# Changes to a nanobody directed against a TetR-family regulator

A glutamate flanked by helical leucines marks the binding site on this target, a TetR-family regulatory protein from Thalassovita. Structures and effects on binding are all computed, not measured.

Target: MPEDAAIQQILPRKEPVQERSRKRFERILEEATGLIDAQGVDAVAMKEIAAAAEISIASLYQYFPDKAAIIATLADRFYREGQTCVQSLFATVADAASFEAAMLEMVDSYYGCFLEMPGAFAIWQATQADRRLQLLDEEDCALHVQTVQAAMLRTHPDADSQWVAEAEVMAKLFVGAIAGAVRAAVALPEDEARDLLNLCKTRMLRPAIRASLAA

Starting nanobody: QVQLVESGGGSVQPGESLRLSCQASGRLDDRFTVAWYRQAPGKQRELVARILPGGLTIYGDSAWGRFTISRDNTRNTVYLQMTSLNVEDTAVYYCNGILLPGRRYLSLSRYWGRGTQVTVSS

Numbering is sequential along each chain. The target glutamate, Glu139, forms a salt bridge with binder Arg50 in CDR2 and lies against Ile98 and Leu100 in CDR3. All changes are to the binder.

## Trial 1: L52F, I58K, L100F

Leu52 contacts target Leu135 and Leu136, Ile58 meets Ala72, Asp76 and Leu136, and Leu100 covers Leu135, Glu138 and Glu139. With L52F, I58K and L100F, the nanobody is predicted to bind far less strongly. No reliable pose emerges; added bulk or buried charge may be responsible. The starting design remains the running best.

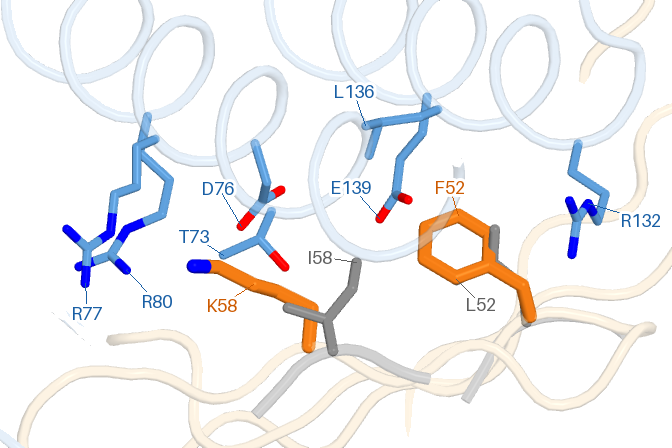
I58K and L52F near target Asp76 and Leu136, with old side chains gray, new ones orange and target residues blue. Here and below, any dashes link polar atoms that lie close in one sampled model; a bond that most other predictions lack is treated as absent in the text.

## Trial 2: Y59F, L106G, L108A

Tyr59 in CDR2 grazes target Phe25. In CDR3, Leu106 contacts target Glu168, and Leu108 meets Ala142 and Leu143 while its backbone bonds to Gln146. Together, the changes are a predicted improvement and are carried forward.

Phe59 still only grazes Phe25, Gly106 makes a backbone hydrogen bond to Glu168, and Ala108 loses Leu143. Binder Thr33 gains a hydrogen bond to target Glu139. Smaller side chains may let CDR3 settle differently, but no single change can be credited.

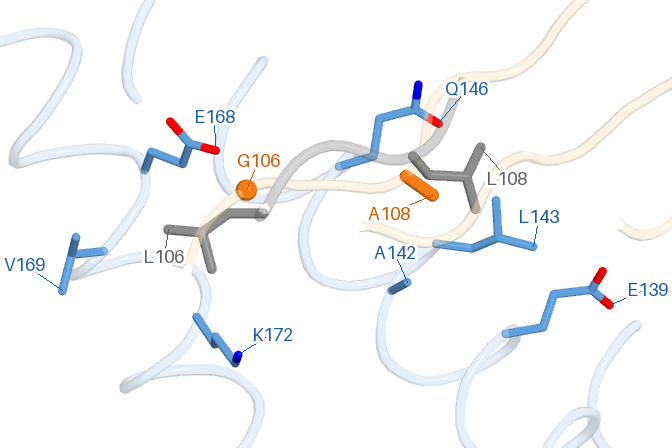
L108A and L106G beside target Ala142, Leu143, Gln146 and Glu168.

## Trial 3: L56I

Leu56 in CDR2 rests against target Ala72 and Arg132. The predicted consequence of L56I is strengthened binding, and it joins the running best. Ile56 contacts target Ala68, Arg132 and Leu133, while binder Phe59 gains packing with Phe25 and Phe64 and a backbone hydrogen bond to Thr73. Branching nearer the backbone may seat this stretch of CDR2 more snugly.

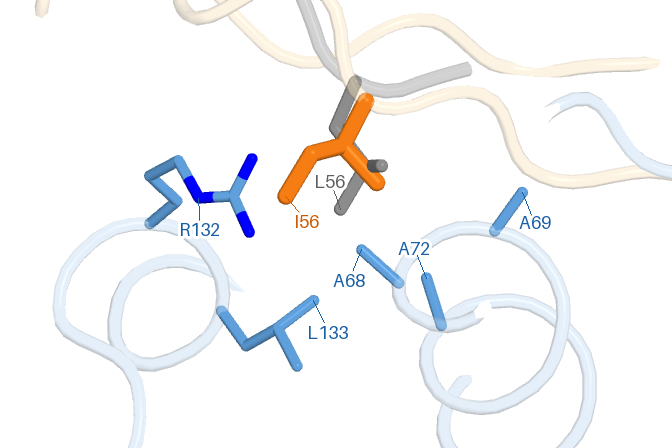
L56I among target Ala68, Ala72, Arg132 and Leu133.

## Trial 4: L52F

Leu52 now contacts target Leu136. With L52F alone, the nanobody is expected to bind far less strongly, so leucine stays. Phe52 also reaches Leu135, but the Thr33 hydrogen bond disappears and binder Ile56 loses target Ala68 and Leu133. The ring probably displaces its neighbours.

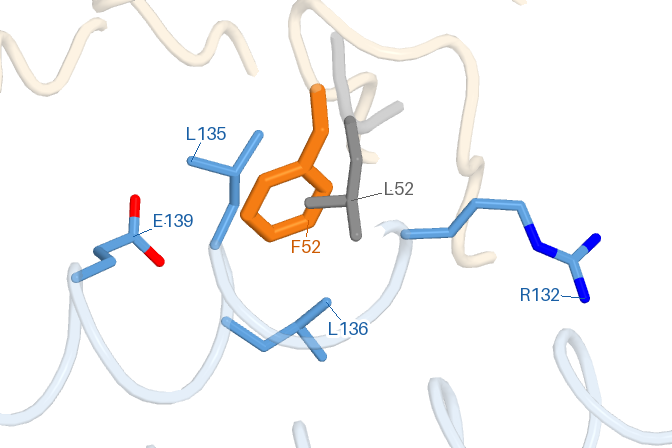
L52F beside target Leu135 and Leu136.

## Trial 5: F32M, T57A, Y105P

Phe32 in CDR1 has no persistent partner, Thr57 skims target Pro65, Ala69, Ala72 and Thr73, and Tyr105 contacts Val169 and Lys172. In predicted binding, this set is a step backward and is dropped. Met32 remains unengaged, Ala57 and Pro105 make only glancing contacts, and binder Phe59 loses its aromatic partners and backbone bond, which may explain the decline.

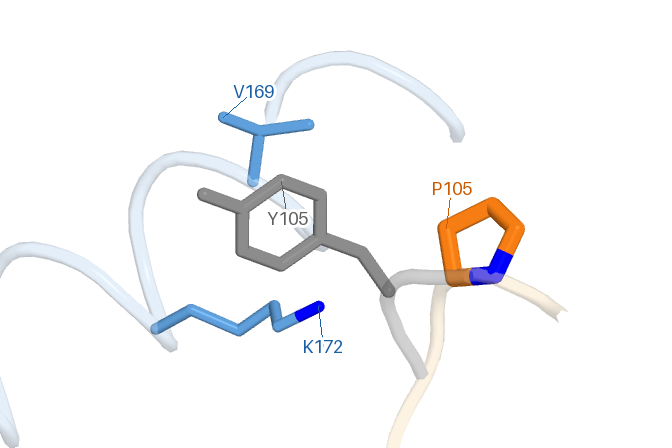
Y105P near target Val169 and Lys172.

## Trial 6: T57Y, L100R, S107R

Thr57 skims the surface around target Ala69, Leu100 covers Leu135, Glu138 and Glu139, and Ser107 meets Gln146. The computed consequence is greatly weakened binding, and none is kept. Without a dependable pose the cause is uncertain, but nearby glutamates evidently do not guarantee a gain from added arginines.

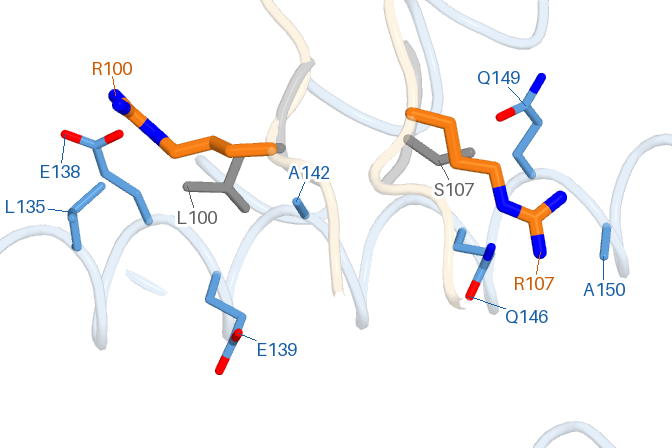
S107R and L100R, laid onto the earlier pose, near target Glu138, Glu139 and Gln146.

## Trial 7: F59L

Phe59 lies against target Phe25, Phe64 and Pro65, its backbone bonded to Thr73. With F59L, the nanobody is predicted to bind less strongly, so phenylalanine stays. Leu59 merely brushes Phe25, suggesting that this aromatic patch needs the reach and flat face of a ring as well as hydrophobicity.

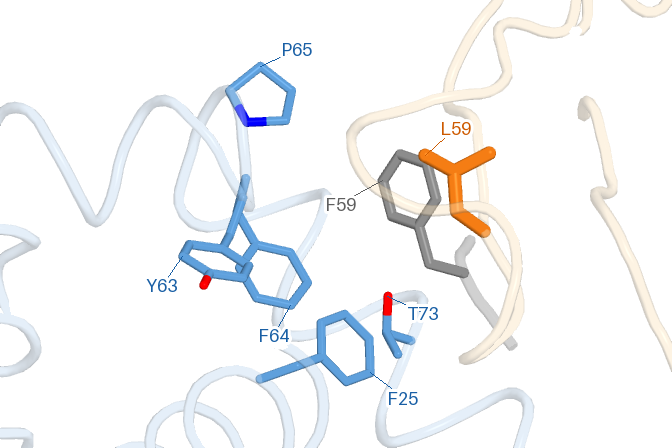
F59L beside target Phe25, Phe64 and Pro65.

## Trial 8: R50H, L52V, L100I

Arg50 bridges target Asp76 and Glu139, Leu52 contacts Leu136, and Leu100 covers Leu135, Glu138 and Glu139. The set is a large predicted step backward and is discarded. No trustworthy pose results. Histidine, shorter and mostly neutral, probably cannot replace both salt bridges, although either leucine change may contribute.

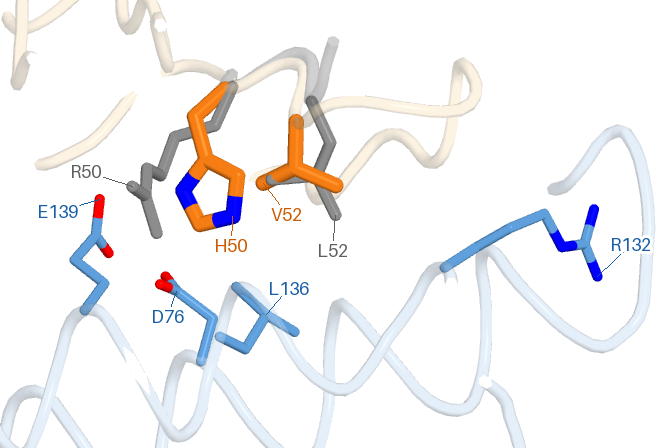
R50H and L52V, laid onto the earlier pose, near target Asp76, Leu136 and Glu139.

## Trial 9: F59Y, I98V, Y105S

Phe59 occupies the aromatic patch, Ile98 contacts target Glu139, and Tyr105 meets Val169 and Lys172. The modelled consequence is weakened binding, and the running best stands. Val98 keeps Glu139, but Tyr59 and Ser105 touch the target only lightly. The added hydroxyl at position 59 may suit the nonpolar patch poorly.

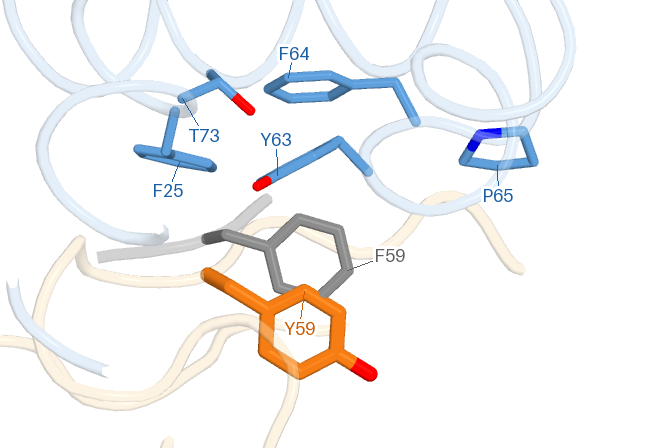
F59Y beside target Phe25, Phe64 and Thr73.

## Trial 10: T57A, L100F, P101L

Thr57 touches the target lightly, Leu100 covers target Leu135, Glu138 and Glu139, and Pro101 has no lasting contact. So changed, the nanobody is predicted to bind far less strongly, and the set is dropped. Phe100 adds Ala142, while Ala57 and Leu101 are unengaged. Binder Ile56 and Phe59 lose packing, perhaps because a bulkier CDR3 shifts CDR2.

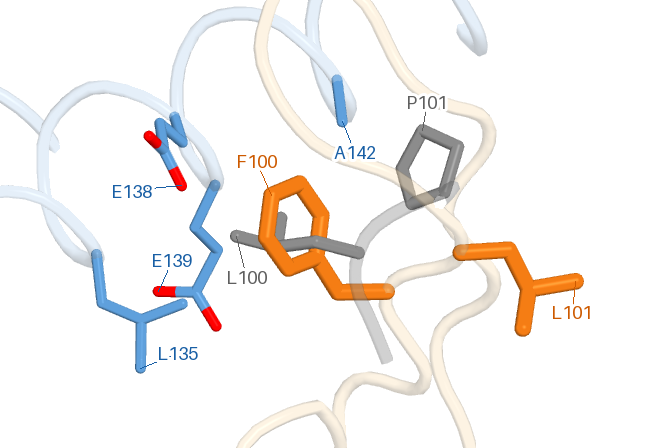
L100F and P101L near target Leu135, Glu139 and Ala142.

## Trial 11: Y105P, S107E, A108L

Tyr105 contacts target Val169 and Lys172, Ser107 meets Gln146, and Ala108 touches Ala142 with a backbone bond to Gln146. In predicted binding, the set improves on the running best and replaces it.

Leu108 regains Leu143, Pro105 only brushes Lys172, and Glu107 has no stable partner. Restored hydrophobic packing may help, but it is not isolated, and the reverse change accompanied the gain in trial 2.

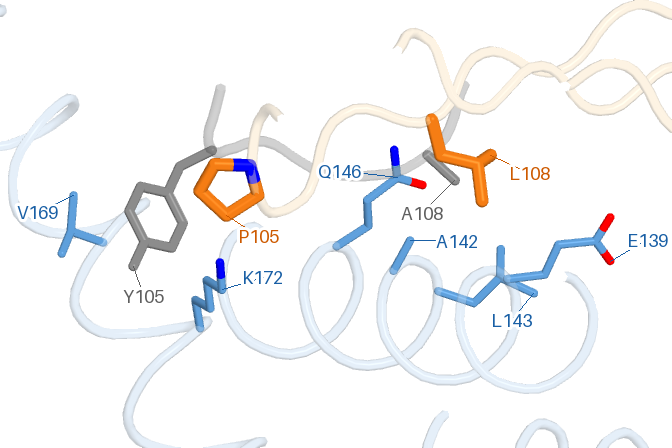
A108L and Y105P near target Ala142, Leu143 and Lys172.

## Trial 12: T57F, L100F, L108Q

Thr57 skims the surface around target Ala69, Leu100 covers Leu135, Glu138 and Glu139, and Leu108 contacts Ala142 and Leu143. The predicted consequence is greatly weakened binding, and none is retained. The pose is unresolved; crowding by two rings or lost hydrophobic packing could be responsible.

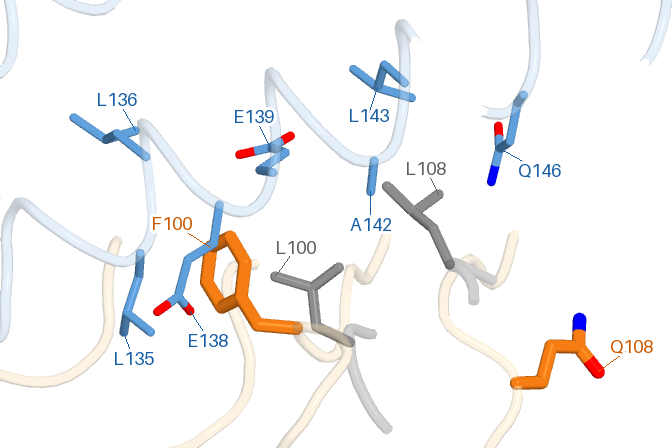
L100F and L108Q near target Leu135, Glu139 and Leu143.

## Trial 13: F59Y, L108A, R110Q

Phe59 occupies the aromatic patch, Leu108 contacts target Ala142 and Leu143, and Arg110 grazes Leu143. With these changes, the nanobody is expected to bind far less strongly, so the running best stands. Tyr59 and Gln110 make only faint contacts, and Ala108 keeps just its backbone bond. Loosening two separate hydrophobic patches probably compounds the cost.

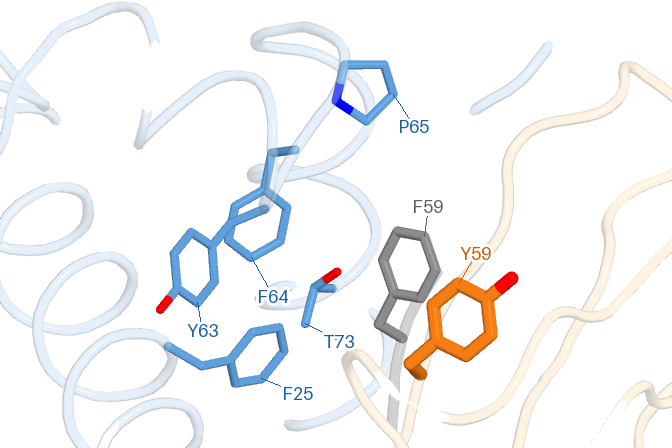
F59Y near target Phe25, Phe64 and Pro65.

## Trial 14: F59Q, L100N, L108Q

Phe59, Leu100 and Leu108 cover the patches around target Phe25, Leu135 and Leu143, respectively. Replacing them with amides is a large predicted step backward and is not kept. Gln59 retains Phe25 and Thr73 and bonds to the backbone of target Tyr63, but Asn100 keeps only Leu135 and Gln108 disengages. Binder Arg31 loses its salt bridge. New polar contacts apparently cannot repay these losses.

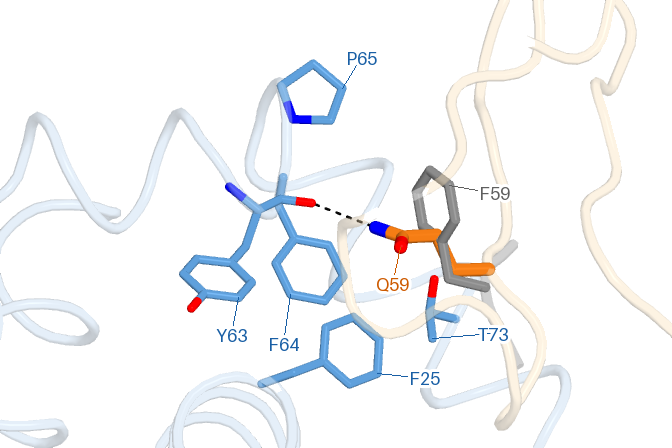
F59Q beside target Phe25, Tyr63 and Thr73.

## Trial 15: R31S

Arg31 in CDR1 forms a salt bridge with target Glu138. The computed consequence of R31S is greatly weakened binding, so arginine stays. Short, neutral Ser31 finds no steady partner and little else is lost, suggesting that this charge pair is an important anchor.

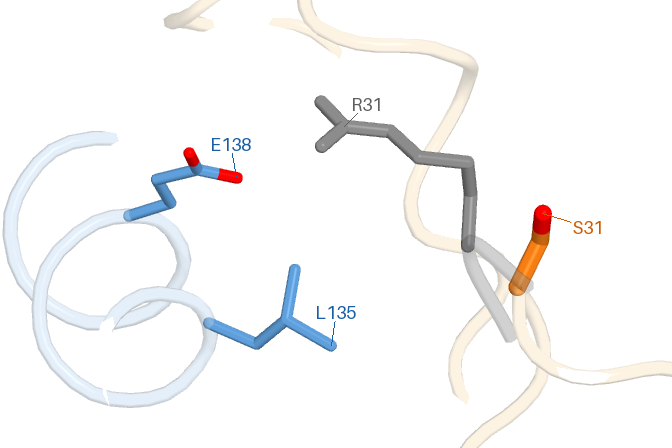
R31S near target Leu135 and Glu138.

## Trial 16: R31K, I58P, F59H

Arg31 pairs with target Glu138, Ile58 contacts Ala72, Thr73, Asp76 and Leu136, and Phe59 occupies the aromatic patch. With these changes, the nanobody is predicted to bind far less strongly, and they are discarded. No credible pose emerges. Proline may distort the CDR2 backbone, though its effect cannot be separated from the others.

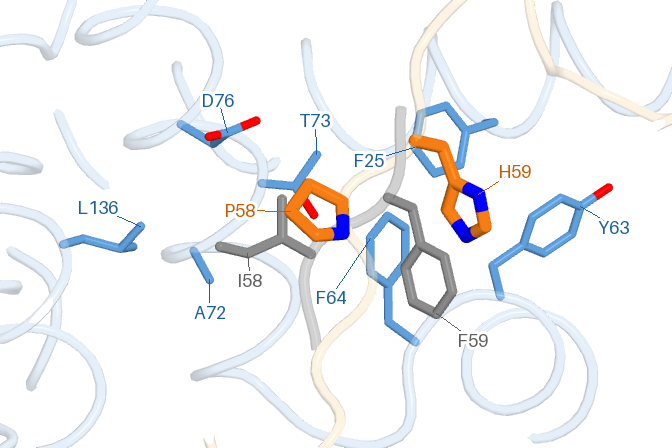
F59H and I58P near target Phe25, Ala72 and Thr73.

## What the target wants from a binder

The overall best comes from trial 11. It carries L56I, Y59F, Y105P, L106G and S107E and is predicted to bind far better than the start.

Final nanobody: QVQLVESGGGSVQPGESLRLSCQASGRLDDRFTVAWYRQAPGKQRELVARILPGGITIFGDSAWGRFTISRDNTRNTVYLQMTSLNVEDTAVYYCNGILLPGRRPGELSRYWGRGTQVTVSS

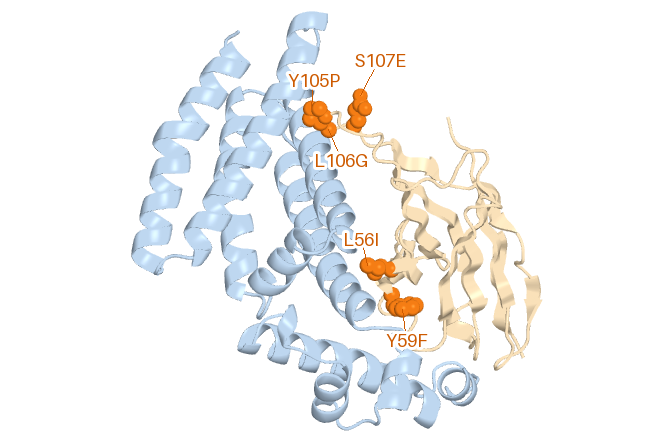
The final complex, with the target pale blue, the binder pale orange and side chains that differ from the start as orange spheres.

The predictions favor binder arginines facing the target's acids: Arg31 at Glu138, and Arg50 between Asp76 and Glu139. Along the helices they favor aliphatic side chains: Leu52 and Ile58 on target Leu136, Ile56 by Ala68 and Leu133, Leu100 over Leu135 and, less certainly, Leu108 on Leu143. The patch of target Phe25, Phe64 and Pro65 is best served by phenylalanine at binder position 59. Single changes support the preferences at 31, 52, 56 and 59; the rest are inferred from contacts and combined changes.

The predictions disfavor removing the charge at 31, a phenyl ring at 52, and leucine or polar groups at 59. Every set that replaces Leu100 also fares far worse. Positions 105 to 107 appear more tolerant, and an added contact seems of little value when it unseats CDR2.